Fitting a nanobody to a bacterial peroxiredoxin

A phenylalanine on one strand of the target, a bacterial thioredoxin-dependent peroxiredoxin, lies among several side chains of the starting nanobody. Every structure and binding effect described here is computed, and none is measured.

Target sequence: MTLKSSKAAAKPAASRPPAPARSTAKPPATRKLTPGSSRTAATAGQSNGNGTSLTAGQIAPDFALPDDRGQLVRLSNYRGRKVVLYFYPEDDTPACTREACAFRDRFGDIQLHGAVILGVSADPVESHRKFKAKYRLNFPLLSDADRKVLRAYDVWQEKTMFGRTYMGVVRSTFIIDETGRIAKVFTKVKVDGHAAEVVATL

Starting nanobody: QVQLQESGGGLVQPGGSLRLSCIASGRTDSIKSLGWFRQVPGKERTFVSGINTDNDDTYYVNSVKGRFTISRDRAKNTVYLQMNSLKPEDTAVYYCAAEIKYTGEVYWGQGTQVTVSS

Predicted complex (target, then binder):
């Protein structure tokens, strides 16, 4: 059972969390598919598949999401442990399956480094339950059905295929340290070799 | 210059399954996405599913989600469409397609007929 490896950490002190909604930059020059936004130095939040704008050193956005059993999992409950938090497009597709199975196969190594692993997609809880059972995955899959967490991590971005524009998840992995700060960002992840690369970083 | 050759079409009863294959050759390193389109006589060719060759991200039209699965074998330069729970509405000529990096140019195969007859 995945909960053993990710034991409900003793709740760290309420050292606090989230910034309020990030102050979006102004004024976007063009409001289109391509640019950054909002005037802060960063052309804000790009939807062109360029990957997340979050960087090491930032506080990881907190969240509470239901896992594959419907149980609420809160990121801030893992203070005191490293968290491998990865975002993937869709349950039970070829690349997402290879990625999940690679993490499953290295779950013991992740635990030996004192880390927990959480997977996130917009798929509903029932889909996660089936995906986890089908491939005997051994870590929680979290459902972000309204995509709020995907957007907070800036991994919900515009993609294009055969001239078609659609929104989707840019495959990404965040290593979050024991204090809740992002220690490492992997964006536009290529699945082959990635789980080993993550373990090597822990 | 990319060439595409489909296979695997045929006649099947409703509820049945078929697997389409498409072998890509030529400048395959120039391909951004591989995919499948289908065409019913008298109508325009419509998108079915695609896969990005860099990261294997997939995309499906809603009418085939849950029934069709696109996948690829990088070593064989082959893309597959596994079609399950087939319906008469899936009857069409299926075309393999390759979208080229940067230019967006699309190369097409010759098509393979899929017929789902009651």
């Amino acid at each position: 059972m995945t909960l053993k490896s990710s034991k409900a950490a003793a709740k760290p002190a309420a050292s606090r969390p989230p910034a309020p909604a990030r102050s979006t930059a102004k004024p976007p020059a063009t409001r289109k598919l391509t640019p950054g936004s909002s005037r802060t130095a960063a052309t804000a939040g790009q939807s062109n598949g360029n990957g997340t704008s979050l960087t090491a050193g930032q506080i990881a956005p907190d969240f509470a999401l239901p896992d594959d059993r419907g149980q609420l999992v809160r990121l801030s409950n893992y203070r005191g442990r490293k968290v491998v938090l990865y975002f993937y497009p869709e349950d039970d597709t070829p690349a997402c399956t290879r990625e999940a199975c690679a993490f499953r196969d290295r779950f013991g190594d992740i635990q030996l480094h004192g880390a927990v692993i959480l997977g996130v997609s917009a798929d509903p809880v029932e889909s996660h339950r089936k995906f986890k059972a089908k491939y005997r995955l051994n870590f929680p899959l979290l459902s972000d059905a309204d995509r709020k967490v995907l957007r907070a991590y800036d991994v919900w971005q515009e993609k294009t295929m055969f001239g078609r524009t659609y929104m989707g998840v840019v495959r990404s992995t965040f290593i979050i340290d024991e204090t809740g700060r992002i220690a490492k960002v992997f964006t536009k992840v290529k699945v082959d070799g990635h789980a080993a690369e993550v373990v090597a970083t822990l | 210059q990319v060439q595409l050759q489909e296979s695997g079409g045929g006649l099947v009863q409703p509820g049945g399954s078929l697997r389409l294959s498409c072998i890509a050759s030529g400048r395959t390193d120039s391909i951004k996405s591989l995919g499948w389109f289908r065409q019913v006589p008298g109508k325009e060719r419509t998108f079915v599913s695609g896969i990005n060759t860099d990261n294997d991200d997939t995309y499906y039209v809603n009418s085939v989600k849950g029934r069709f699965t696109i996948s690829r074998d990088r070593a064989k330069n082959t893309v597959y469409l596994q079609m399950n729970s087939l319906k008469p509405e899936d009857t069409a000529v299926y075309y393999c397609a390759a979208e080229i990096k940067y230019t967006g140019e699309v190369y097409w195969g010759q098509g393979t007929q899929v017929t789902v007859s009651s």

Residues are numbered sequentially along each chain, without an antibody numbering scheme. That phenylalanine is the target's F162, and nearby the binder's CDR2 aspartates pair with the target's R98, K159, R171 and K190. Each candidate adds one mutation to the parent sequence, meaning the best design up to that point.

1. How does the V106I candidate bind compared with the parent sequence? It is predicted to bind about as well. In the binder's CDR3, valine rests against the target's F162, and isoleucine does the same in a shifted pose. The extra carbon seems to add little.

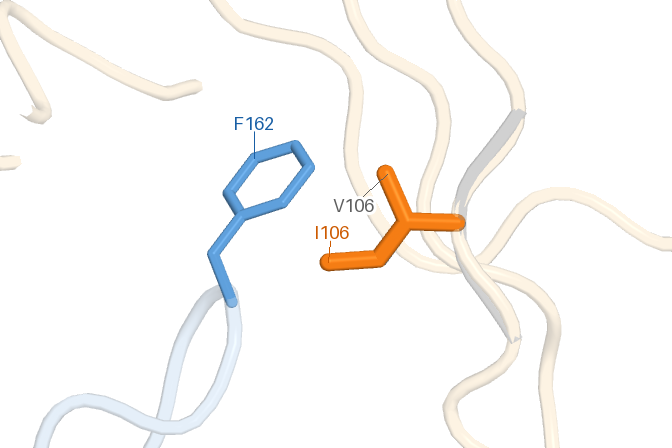
V106I beside target F162, with the old side chain in gray, the new one in orange and target residues in blue. Dashes in these pictures mark polar contacts in a single prediction; only those that persist from model to model count as bonds in the text.

2. If the binder carried D57V, would binding get stronger? No, it is predicted to weaken greatly. The CDR2 aspartate forms salt bridges with target K159 and R171, whereas valine only leans on target P89. As the binder moves, its D54 and Y59 lose target K190 and M161, respectively, and its R74 approaches the like-charged target R98. This basic patch appears to need an acidic partner.

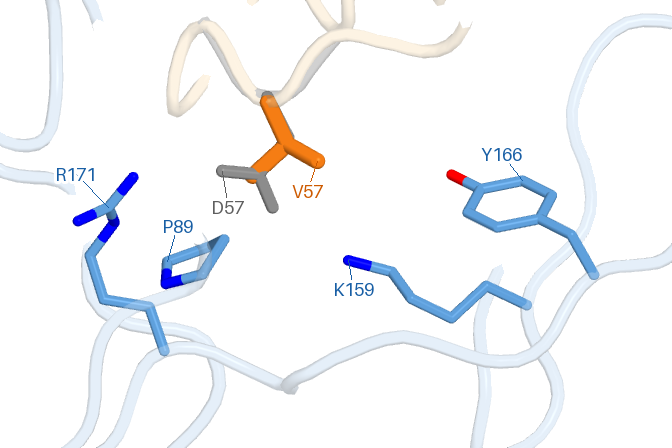
D57V with target P89, K159, Y166 and R171.

3. Does the D54E candidate lose affinity? No, predicted affinity is essentially preserved. Glutamate keeps this CDR2 position's salt bridge to target K190 and also lies against the lysine. Two flexible side chains can probably absorb the added length.

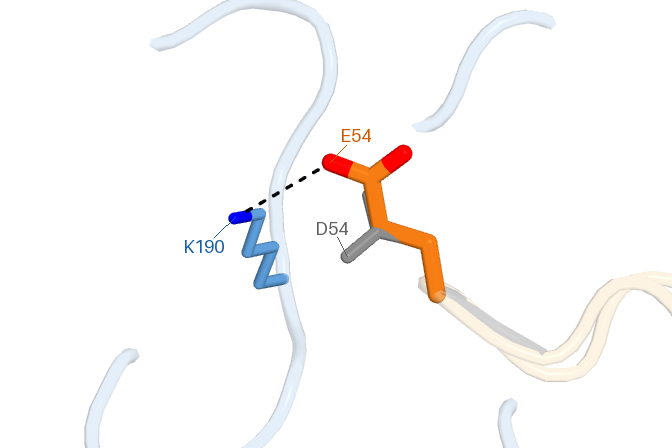
D54E with target K190.

4. Is K32Y a mutation one would regret ordering? No, it improves predicted binding. The CDR1 lysine hydrogen-bonds to the backbone of target T160. Tyrosine keeps that bond, nestles against target Q46 and N48, and hydrogen-bonds to N48 and the S47 backbone. The binder's E99 and the backbone of its I100 and Y102 also gain hydrogen bonds to Q46. A ring with a polar tip seems suited to engaging this polar loop, and the candidate becomes the parent sequence.

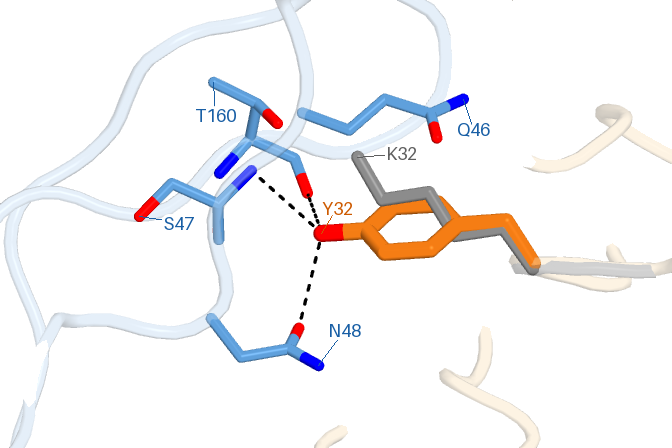
K32Y with target Q46, S47, N48 and T160.

5. Could Y102L cost the binder some of its grip? No, the modelled grip stays much as before. This CDR3 residue hydrogen-bonds to target Q46 through its backbone, which leucine can do equally well. That likely explains why the ring is dispensable.

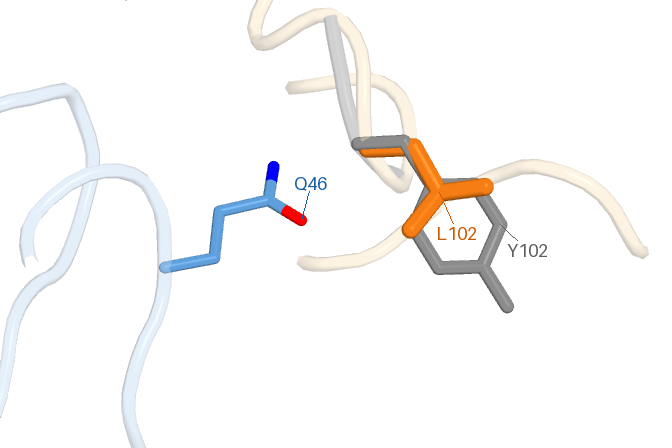
Y102L with target Q46.

6. How does G35W fare against the parent sequence? It fares far worse in the prediction. The CDR1 glycine only grazes target F162, and with tryptophan no reliable binding arrangement emerges. The large indole may fill space that F162 needs, though there are no dependable contacts to confirm this.

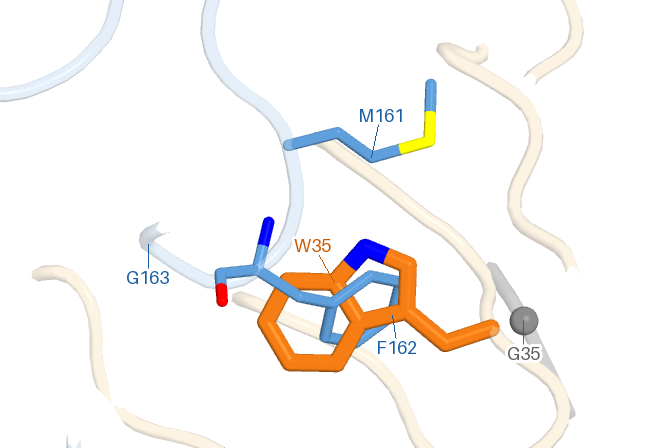
The G35W candidate laid onto the parent's pose, with target M161, F162 and G163.

7. How does the D57E candidate bind compared with the parent sequence? It is predicted to bind more weakly. Glutamate retains the CDR2 aspartate's salt bridge to target K159 and touches target P89, but the binder shifts and its framework T69 leaves target P94. The penalty is smaller than with valine, suggesting that charge matters here and that the shorter acid fits better.

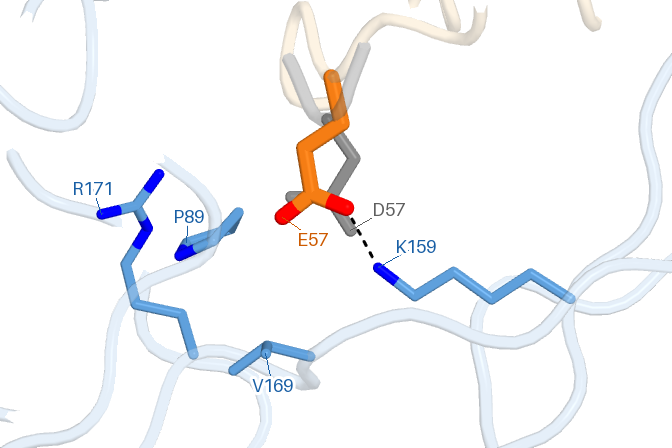
D57E with target P89, K159, V169 and R171.

8. If the binder carried S33F, would binding get stronger? No, it is expected to weaken sharply. The small CDR1 serine sits against target F162, while the phenylalanine candidate yields no trustworthy pose. Two aromatic rings can stack well, but there is probably no room for another one here.

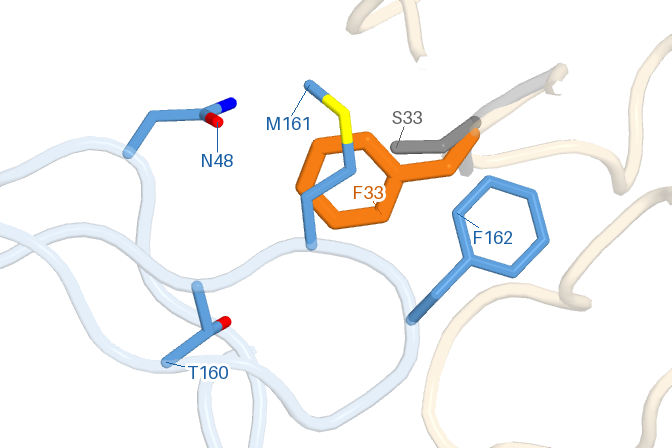
The S33F candidate laid onto the parent's pose, with target N48, T160, M161 and F162.

9. Does the N52Y candidate lose affinity? No, it gains predicted affinity. The CDR2 asparagine hydrogen-bonds to target N48. Tyrosine fits against target N48, T160, M161 and Y166, and hydrogen-bonds to Y166 and the T160 backbone, apparently bridging loop and strands. The binder's S33 moves from target F162 to M161, its F47 also reaches M161, and its N55 bonds to N48. These gains seem to outweigh losing the hydrogen bond from binder Y32 to N48 and the salt bridge from binder D54 to K190. This candidate is the new parent sequence.

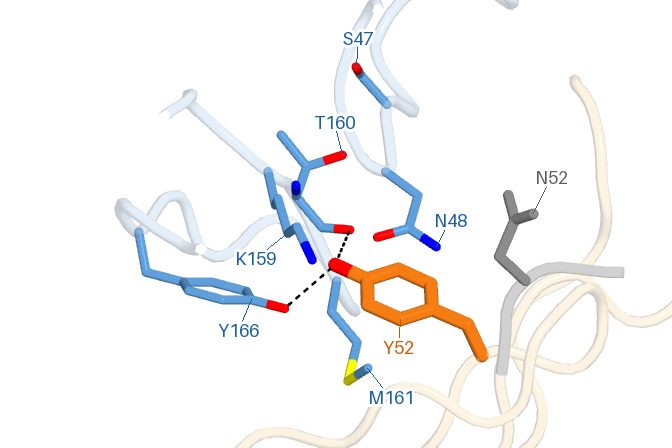
N52Y with target S47, N48, K159, T160, M161 and Y166.

10. Is V106E a mutation one would regret ordering? Not really, as predicted binding hardly changes. Glutamate touches target F162 just as the CDR3 valine does, and the binder's framework F37 gains contact with target R164. Since isoleucine is also tolerated, this position may lie at the rim of the contact, where a charge can stay in water.

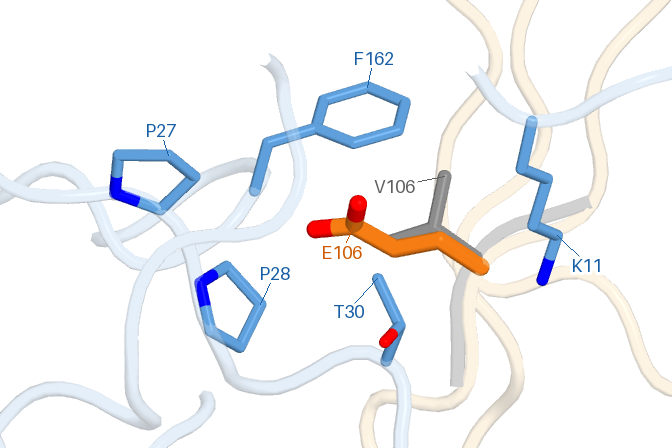
V106E with target K11, P27, P28, T30 and F162.

11. Could T103I cost the binder some of its grip? No, the computed grip is about the same. Neither threonine nor isoleucine makes lasting contact with the target from this CDR3 position, so the added hydrophobic surface presumably has nothing to cover.

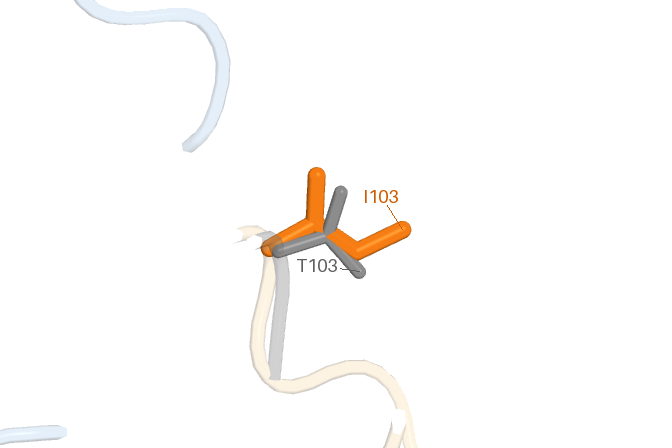
T103I, with no target residue close enough to be drawn.

12. Briefly, how does E99W fare against the parent sequence? Its predicted binding is far worse. The CDR3 glutamate lies against target F162 and hydrogen-bonds to both its backbone and target Q46. With tryptophan, no convincing complex is found. Lost hydrogen bonds, excess bulk or both could be responsible.

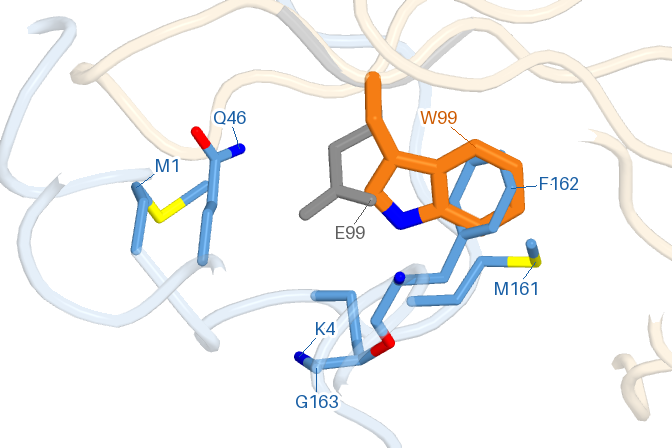
The E99W candidate laid onto the parent's pose, with target M1, K4, Q46, M161, F162 and G163.

13. How does the Y52Q candidate bind compared with the parent sequence? It is predicted to bind much more weakly. Glutamine in this CDR2 position still touches target N48 but gives up tyrosine's contacts with T160, M161 and Y166, hydrogen bonds included. The binder's S33 slips from target M161 back to F162. Both amides, asparagine and glutamine, trail tyrosine, which suggests that the site rewards the ring and the reach of its hydroxyl.

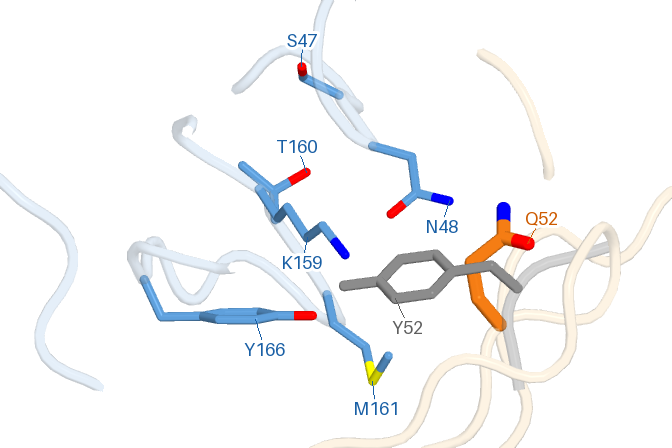
Y52Q with target S47, N48, K159, T160, M161 and Y166.

14. If the binder carried E105A, would binding get stronger? No, it is predicted to stay about the same. The CDR3 glutamate only brushes target R22, and alanine has no persistent partner. So marginal a contact probably contributes little, despite the opposite charges.

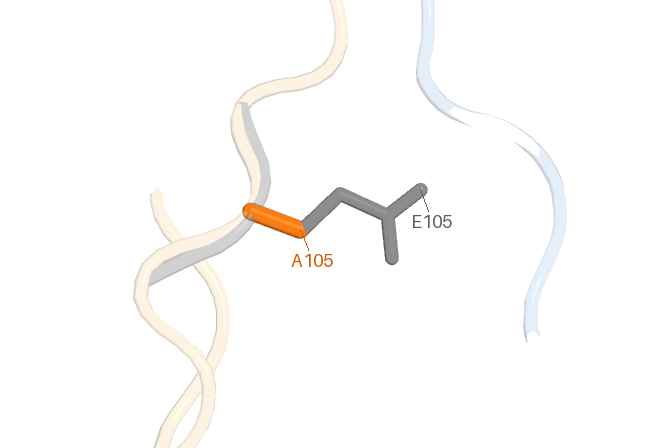
E105A, with no target residue close enough to be drawn.

15. Does the E105Y candidate lose affinity? No, modelled affinity is roughly preserved. Tyrosine trades the glutamate's faint contact with target R22 for one with K4, near the target's N-terminus, and the binder's N55 comes to touch target K190. The new contacts bring no clear benefit, and together with alanine this points to a permissive CDR3 position.

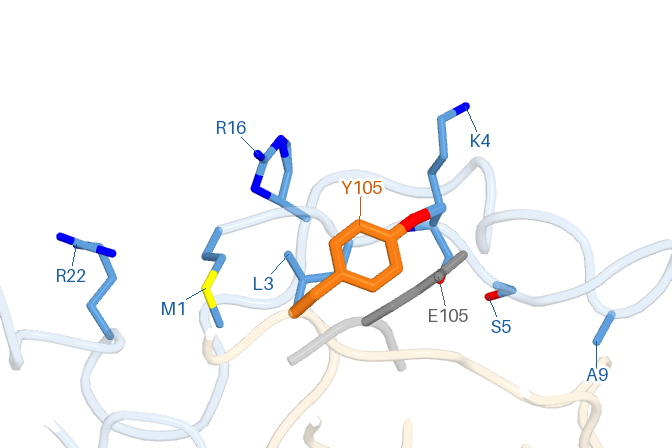
E105Y with target M1, L3, K4, S5, A9, R16 and R22.

The best design is candidate 9, carrying K32Y and N52Y. It is predicted to bind far better than the starting nanobody, with a confidently modelled interface.

Final nanobody: QVQLQESGGGLVQPGGSLRLSCIASGRTDSIYSLGWFRQVPGKERTFVSGIYTDNDDTYYVNSVKGRFTISRDRAKNTVYLQMNSLKPEDTAVYYCAAEIKYTGEVYWGQGTQVTVSS

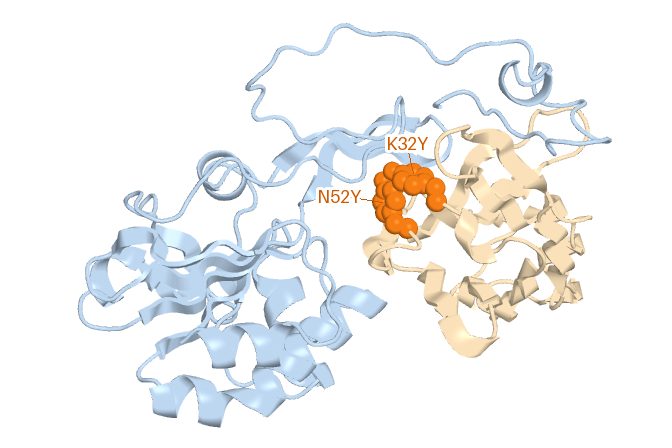
The final complex, with the target in pale blue, the binder in pale orange and the side chains that differ from the start as orange spheres.

The predictions favor a binder that holds the target's K159 to Y166 segment together with its Q46 to N48 loop. Tyrosines at binder positions 32 and 52 serve both regions, combining ring contacts with hydrogen bonds. Position 57 does best with aspartate facing target K159 and R171, and glutamate at 99 links target Q46 to F162. The binder's F37, F47, Y59 and A97 line the surface around target M161 and F162, and its D56 pairs with target R98, although these positions are not tested by mutation.

The same predictions argue against large aromatics at binder positions 33, 35 and 99, valine or the longer acid at 57, and amides at 52. Positions 54, 102, 103, 105 and 106 accept the replacements tried, with no clear gain in predicted binding.